The target was the energy transducer TonB of Achromobacter pestifer, possibly a single domain of it: MAYAGQVKARIETALSTLDDTVTQRLRAAEPQAGAAQSWVARVWVDRHGTLSGLELDEQAGSAVERELRALLVGMPIGESPPEKLRLPIIMRLDWTEAPPPGNAEGTPPVVPH

The starting binder was an antibody Fv, numbered sequentially along its heavy and light chains: VH: QVQLVQSGAEVKKPGSSVKVSCKASGGSVRYLQISWVRQAPGQGLEWMGWINPLFNHANYAQKFQGRVIITADESSNTAYMELNSLKSEDTAVYYCAKFAFDDDPKKSPVESIALDIWGQGTMVTVSS VL: DIVLTQTPLSLPVSLGDQASISCRSSQSLSDDYGDILMHWYLQKPGQSPKLLIYKTSNRESGVPDRFSGSGSGTDFTLKISRVEAEDLGVYFCSQYDEDMQITFGAGTKLELK

Co-folded model of the target and the binder:
Amino acid sequence: MAYAGQVKARIETALSTLDDTVTQRLRAAEPQAGAAQSWVARVWVDRHGTLSGLELDEQAGSAVERELRALLVGMPIGESPPEKLRLPIIMRLDWTEAPPPGNAEGTPPVVPH
Amino acid sequence: QVQLVQSGAEVKKPGSSVKVSCKASGGSVRYLQISWVRQAPGQGLEWMGWINPLFNHANYAQKFQGRVIITADESSNTAYMELNSLKSEDTAVYYCAKFAFDDDPKKSPVESIALDIWGQGTMVTVSS
Amino acid sequence: DIVLTQTPLSLPVSLGDQASISCRSSQSLSDDYGDILMHWYLQKPGQSPKLLIYKTSNRESGVPDRFSGSGSGTDFTLKISRVEAEDLGVYFCSQYDEDMQITFGAGTKLELK
């Protein structure tokens, strides 16, 4: 129901499908040691449901922001936004690898002793 | 340093179609957003549409909706523009151009699309 | 649909003159999706257009500081403080609208008297 949730899910799916070279370039551009697991983002969507703008929290660094904006601008969300949607949409973007086959999200993996 | 190299000039009859190619080098077309812009002789620039190949999503100028198809093929690293049902007024130079990346601190966080790298142009002549 | 009106359509100059080119947008830049900003291109005879100014006032790499852009709302200006021979050609303003459509002005031909 919430359009913001649809936008978040679409972005996170797109991030999970990036090839290894792009993913490694983004990780190398982070200003802090260790891979971030999430970013705070401000997201703009046009009236047809296409991502038109992206801003990250200062902690992500300008290189990561620029790279993500270049990748994601022009991405279709799949639905048009509500007429009264307040922009930007503020969200936390989680960046995780796709789950292994046969281990669906929300089910803990089997851990051998 | 991305470069865009377009296919050669074409002469077409009215009612036919043309497909112009735009081969990228110095980067993968998958991560380039490509616009197509045409210019009739002695005239200004006319935007036709653009594609985001990562998402296989194209956005067309209303004037060309239904006549133009913009695609990209990652395996050949090439974007394409196909214009159908050609008329003499479609005689023009056709350019491909990529969206600019911008690392400038933003006054407005919504992208204002600029085109920083252009192909050399492809002359398409439509005549009887 | 945005209409960009450039004035003048032809601008005869002597080398060393100041030059000023106007671009007026038919629509205000402020809306629910953020500001719509102006870009400027120079096309020399027989060449592809080249990006000159982006986002109203930012010079593209390699563009001399004699070029400046300004404006807001519907009114935008490109100025050349001292025209050189290499500056001759056709100047186009460009804007994209809230539907991610790109529009060009009709062009201003900068030419010698």
């Amino acid at each position: 129901m919430a359009y913001a949730g649809q936008v978040k899910a679409r972005i996170e799916t797109a991030l999970s499908t990036l090839d290894d070279t792009v993913t490694q370039r983004l990780r190398a551009a982070e200003p802090q040691a260790g891979a971030a697991q999430s970013w705070v983002a401000r997201v703009w969507v046009d009236r047809h449901g296409t991502l038109s703008g992206l801003e990250l929290d200062e902690q992500a660094g300008s290189a990561v922001e620029r790279e993500l904006r270049a990748l994601l601008v022009g991405m279709p969300i799949g639905e048009s936004p509500p007429e009264k949607l307040r922009l930007p949409i503020i969200m936390r973007l989680d960046w995780t690898e796709a789950p292994p086959p046969g281990n669906a999200e929300g089910t803990p993996p089997v851990v051998p002793h | 340093q991305v470069q865009l190299v377009q296919s050669g000039a074409e002469v077409k009859k009215p009612g036919s179609s043309v497909k112009v190619s735009c081969k990228a080098s110095g980067g993968s077309v998958r991560y380039l957003q490509i616009s197509w812009v045409r210019q009739a002789p002695g005239q200004g620039l006319e935007w036709m549409g653009w594609i985001n190949p990562l998402f296989n999503h194209a956005n067309y100028a209303q004037k060309f909706q239904g006549r133009v198809i913009i695609t990209a093929d990652e395996s050949s690293n090439t974007a394409y523009m196909e214009l159908n049902s050609l008329k003499s007024e479609d005689t023009a130079v056709y350019y491909c151009a990529k969206f600019a990346f911008d690392d400038d601190p933003k006054k407005s966080p919504v992208e204002s699309i600029a085109l920083d790298i252009w192909g050399q142009g492809t002359m398409v002549t439509v005549s009887s | 649909d945005i209409v960009l009106t450039q004035t003048p359509l032809s601008l005869p100059v002597s080398l060393g003159d100041q030059a000023s080119i106007s671009c007026r947008s038919s629509q205000s830049l402020s809306d629910d999706y953020g500001d719509i900003l102006m870009h400027w291109y120079l096309q020399k005879p027989g060449q592809s257009p080249k990006l000159l100014i982006y986002k109203t006032s930012n010079r593209e790499s390699g563009v001399p500081d004699r070029f400046s852009g300004s404006g807001s709302g519907t009114d935008f200006t490109l100025k050349i403080s001292r025209v050189e021979a290499e500056d001759l050609g056709v100047y186009f303003c460009s804007q994209y609208d809230e539907d991610m459509q790109i529009t060009f002005g009709a062009g201003t031909k900068l030419e010698l008297k």

The site on the target combined helical residues (including A14, R66, R69, A70 and L71), a stretch of strands (W44, D46, T50 and S52) and loops carrying D19, R47 and V73 to P76. The heavy chain covered most of it, while light CDR3 lay near the target's R47 and T50. All structures and effects of substitutions were inferred from computational predictions, and none was measured.

The first mutant, with E to D at heavy position 111 and Y to D at light position 33, gave a predicted gain in affinity. In CDR3, heavy E111 had formed a salt bridge with target R69 and contacted S52 and V73, whereas the shorter aspartate only grazed R69. Light position 33, in CDR1, lost its contact with target L87. These losses did not explain the gain, although heavy N52 found a hydrogen bond to the target's L71 backbone and heavy W50 reached V73. The mutant became the current lead.

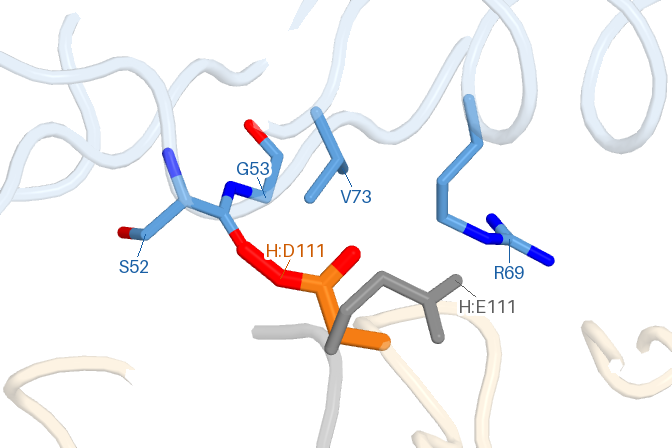
E to D at heavy position 111, with the old side chain in gray, the new one in orange and target S52, G53, R69 and V73 in blue. Here and below, any dashes link polar atoms that lie close in one sampled model; a bond that most other predictions lack is treated as absent in the text.

Against the current lead, L to R at heavy position 54 was predicted to make a much poorer binder. The CDR2 leucine had rested on target L71. With arginine in its place, the complex could not be modelled reliably, leaving the cause uncertain.

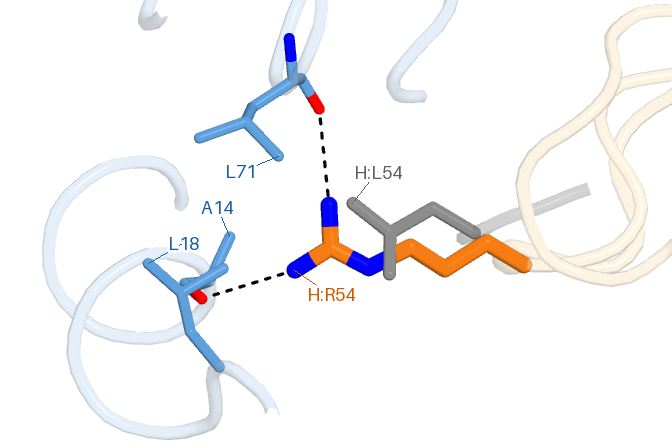
L to R at heavy position 54, beside target A14, L18 and L71.

In terms of predicted binding, R to G at heavy position 30 was a large step backward. This CDR1 arginine had only brushed target T17, too little to account for the loss, and no dependable binding mode emerged. Glycine may have made the loop too flexible.

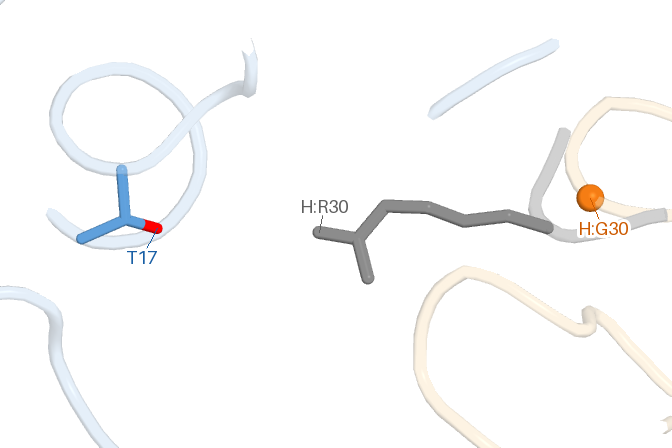
R to G at heavy position 30, beside target T17.

Changing A to S at heavy position 114 raised the predicted affinity. Neither side chain held a lasting contact with the target, but heavy D103, in the same CDR3 loop, gained a salt bridge to target R66. The serine may therefore have acted through loop shape, and it was carried forward.

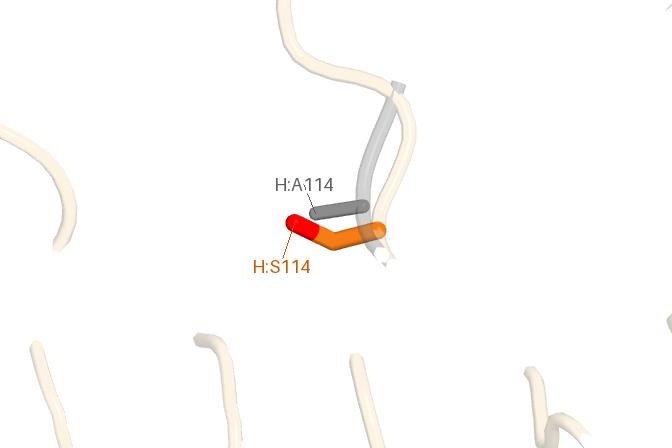
A to S at heavy position 114, with no target residue near enough to be shown.

Relative to the current lead, R to K at heavy position 30 together with L to R at heavy position 54 was predicted to make a much better binder. Where the old arginine had just touched target D19, the lysine formed a salt bridge with it. Heavy R54 replaced the leucine's nonpolar contact with hydrogen bonds to the target backbone at A14 and L71, a role suited to a long side chain rich in donors. Since this arginine had fared badly in an earlier lead, its value apparently depended on context, perhaps on the lysine. Both substitutions were kept.

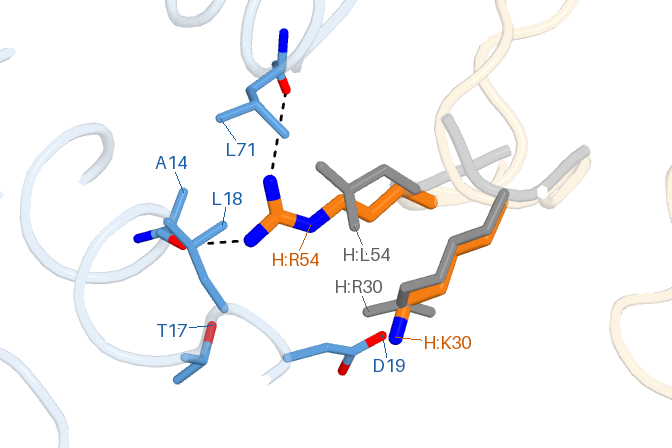
R to K at heavy position 30 and L to R at heavy position 54, near target A14, D19 and L71.

For modelled binding, N to G at heavy position 52 with P to A at heavy position 109 was a setback. The asparagine had hydrogen-bonded to the target's V73 backbone and touched G74, and the proline had lain against target W44. Neither smaller residue kept these contacts, and heavy F55 slipped off target R10 and A14. Either substitution could have been responsible.

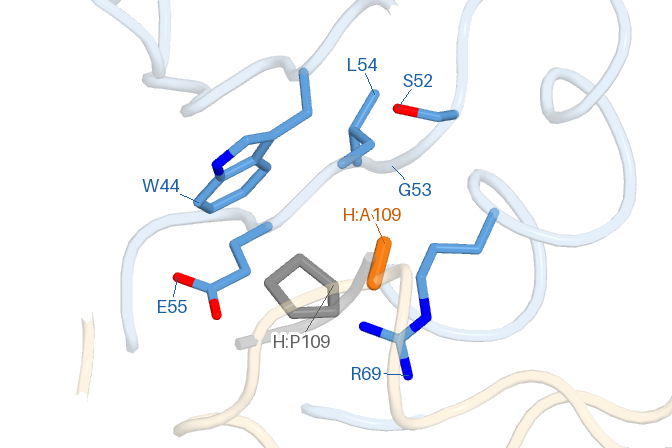
P to A at heavy position 109, near target W44, E55 and R69.

The mutant carrying R to L at heavy position 54 and E to D at light position 98 showed a loss of predicted affinity. Leucine again leaned on target L71 but could not supply the arginine's hydrogen bonds, and light position 98 gave up a marginal contact with target D46. The lost bonds were the likelier cause, although they were not tested separately.

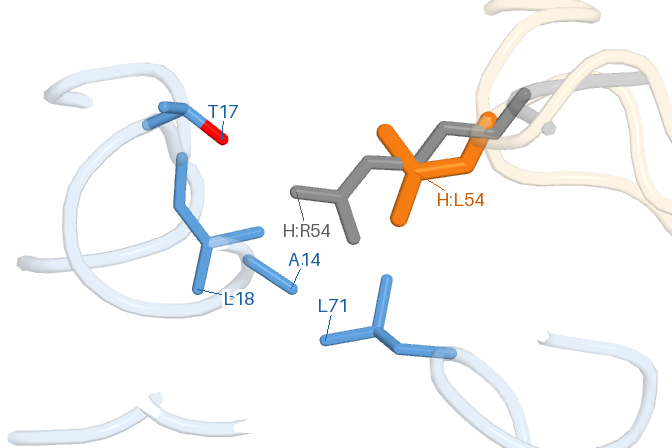
R to L at heavy position 54, beside target A14, T17, L18 and L71.

Compared with the current lead, R to K at heavy position 54 plus D to S at light position 99 was expected to bind far more weakly. Lysine kept the charge but merely lay against target L71, suggesting that the backbone bonds needed arginine's guanidinium group. In light CDR3, serine reduced a salt bridge with target R47 to a hydrogen bond. Both changes may have contributed.

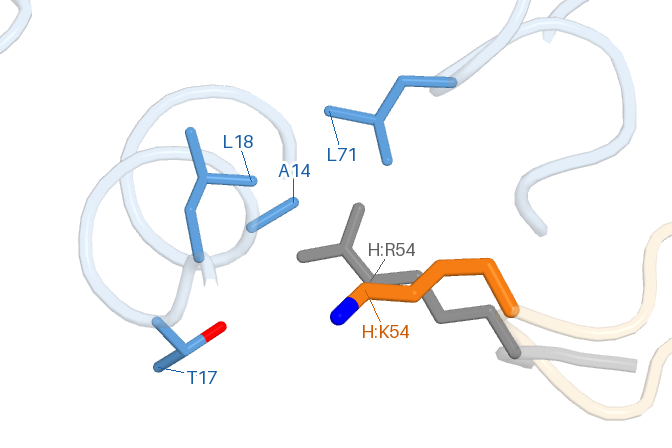
R to K at heavy position 54, beside target A14, T17, L18 and L71.

As to predicted binding, M to Q at light position 100 was a long step back. The methionine had lain across target T50 and S52. The glutamine mutant yielded no trustworthy complex, so the result showed only that this similarly sized polar residue did not suit this background.

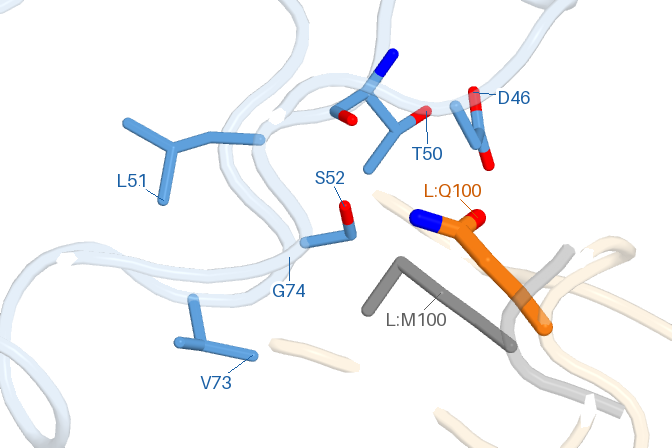
M to Q at light position 100, overlaid on the earlier complex near target D46, T50, L51 and S52.

Combining F to N at heavy position 101 with D to S at heavy position 104 lowered the predicted affinity sharply, and the binder could not be placed with confidence. The phenylalanine had covered target R69, A70 and V73, whereas the aspartate had no stable contact. Removing the ring from this largely nonpolar patch was the more plausible cause.

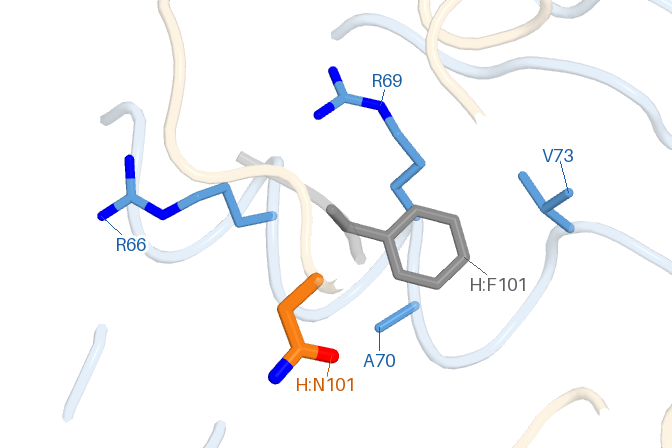
F to N at heavy position 101, facing target R66, R69, A70 and V73.

Against the current lead, a heavy chain with Y to W at position 31, F to L at position 55 and P to I at position 109 was predicted to bind much more poorly. The tyrosine had hydrogen-bonded to target D19 while touching V22 and L71, the phenylalanine had spanned target R10, A14, M75 and P76, and the proline had met target W44. No reliable complex was obtained. All the replacements were hydrophobic, so shape or the tyrosine hydroxyl probably mattered as well.

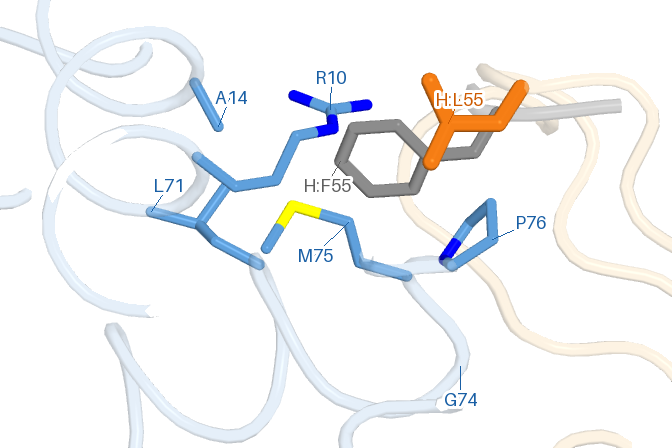
F to L at heavy position 55, overlaid on the earlier complex near target R10, A14, M75 and P76.

In terms of computed binding, D to Q at heavy position 103, with E to T at light position 98 and D to Y at light position 99, was a major step backward. The salt bridges to target R66 and R47 disappeared, as the glutamine only skimmed R66 and the tyrosine simply rested on R47. The threonine kept a faint contact with target D46. Removing acids that faced arginines offered a reasonable explanation.

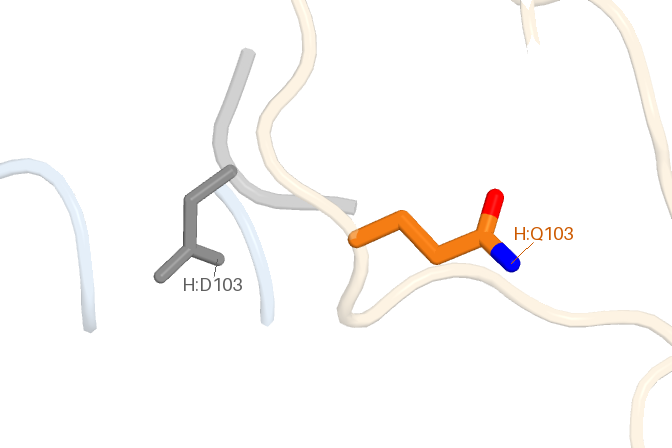
D to Q at heavy position 103, with the earlier binder overlaid on the new complex and no target residue near enough to be shown.

Introducing F to K at heavy position 55 and V to I at heavy position 110 brought a large predicted loss of affinity, with no well-defined binding mode. The valine had touched target W44, and isoleucine was a modest enlargement. Lysine seemed the more disruptive change, since it would put a positive charge on a mostly nonpolar patch beside target R10.

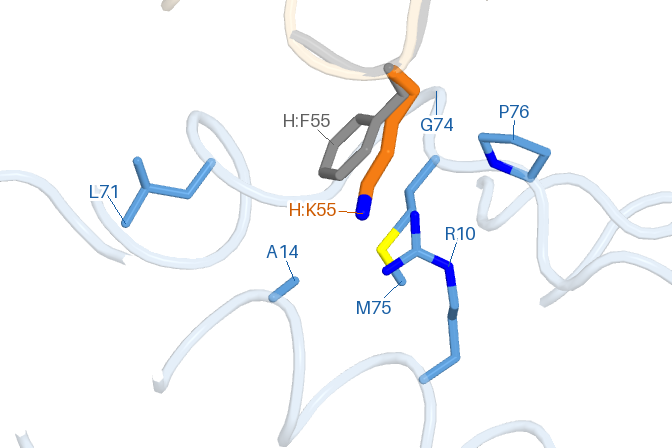
F to K at heavy position 55, overlaid on the earlier complex near target R10, A14, M75 and P76.

Set against the current lead, H to L at heavy position 57 was predicted to leave a far weaker binder. This CDR2 histidine had hydrogen-bonded to target T50 and lain against P76. The mutant's placement was uncertain, but a leucine side chain could not have made that bond.

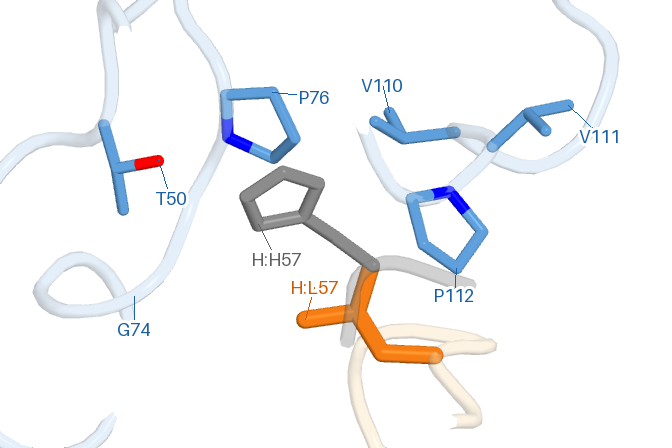
H to L at heavy position 57, near target T50, G74 and P76.

For predicted binding, N to R at heavy position 52 was a severe setback. The compact asparagine had sat close to the target backbone at V73 and G74. Arginine gave no credible complex and was probably too long for that space.

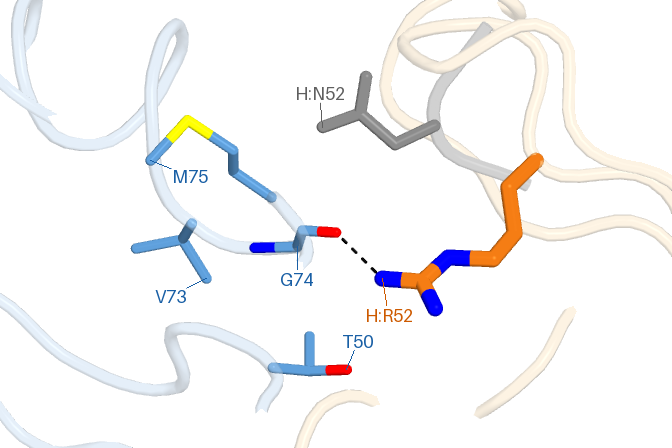
N to R at heavy position 52, near target T50, V73, G74 and M75.

Pairing N to R at heavy position 52 with M to N at light position 100 caused a steep fall in predicted affinity and left the binding mode unresolved. The replaced residues had contacted target V73 and G74, and target T50 and S52, respectively. Because the arginine alone had been so damaging, little could be learned about the asparagine.

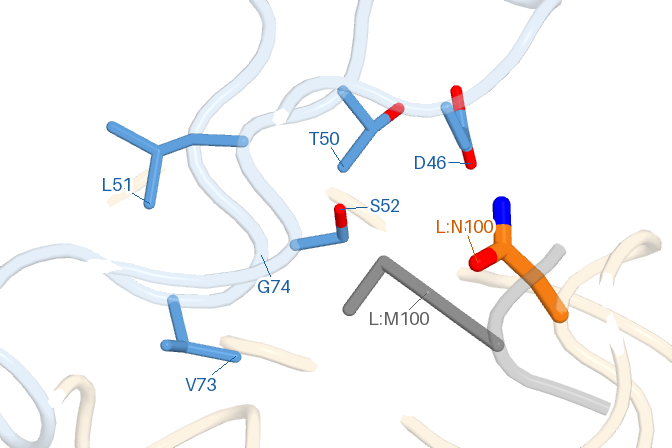
M to N at light position 100, overlaid on the earlier complex near target D46, T50, L51 and S52.

Against the current lead, K to G at heavy position 107, with M to Q at light position 100 and Q to H at light position 101, was predicted to make a better binder. Light Q100 kept the methionine's contact with target S52 and added hydrogen bonds to D46 and the backbone of T50 and L51, a good match for an amide. Neither of the other positions had held a contact before, and afterwards only the glycine grazed target E55. Heavy Q33 lost its bond to the target's A70 backbone. As the glutamine had fared badly alone, one or both companions presumably helped to accommodate it. All three were retained.

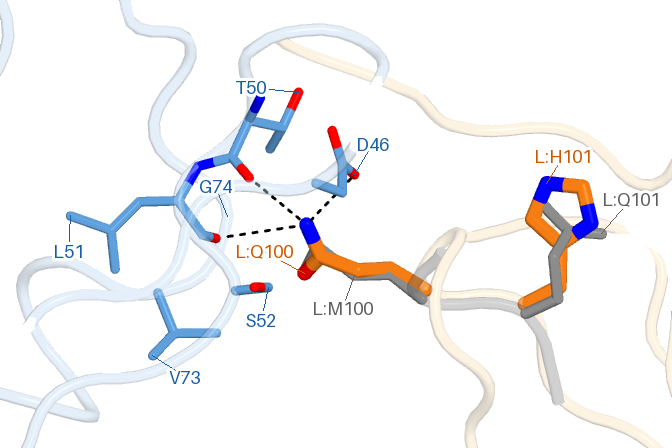
M to Q at light position 100 and Q to H at light position 101, near target D46, T50, L51 and S52.

This mutant was the best design overall, with a confidently modelled interface and much stronger predicted binding than the starting antibody: VH: QVQLVQSGAEVKKPGSSVKVSCKASGGSVKYLQISWVRQAPGQGLEWMGWINPRFNHANYAQKFQGRVIITADESSNTAYMELNSLKSEDTAVYYCAKFAFDDDPKGSPVDSISLDIWGQGTMVTVSS VL: DIVLTQTPLSLPVSLGDQASISCRSSQSLSDDDGDILMHWYLQKPGQSPKLLIYKTSNRESGVPDRFSGSGSGTDFTLKISRVEAEDLGVYFCSQYDEDQHITFGAGTKLELK

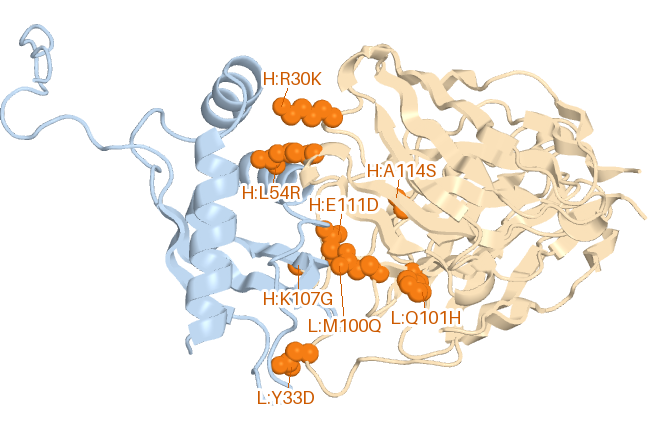
The final complex, with the target in pale blue, the binder in pale orange and side chains that differ from the start as orange spheres.

Taken together, the predictions favored aromatic residues on the target's nonpolar patches: heavy F101 over A70 and V73, heavy F55 between A14 and P76, and heavy Y31 on V22 and L71, with heavy P109 against W44. Exposed target backbone was matched by hydrogen-bonding side chains of suitable reach, namely heavy N52 at V73, heavy R54 at A14 and L71, and light Q100 at T50 and L51, while heavy H57 bonded to T50. Complementary charges completed the interface, with heavy K30 facing target D19, and heavy D103, heavy D111 and light D99 facing target R66, R69 and R47.

The predictions disfavored replacing the aromatic rings, neutralizing the acids opposite target R47 and R66, lengthening heavy N52 to arginine, and placing leucine at heavy position 57 or glycine at heavy position 30. Several of these inferences rested on combined substitutions, and heavy R54 and light Q100 were favored only alongside other changes.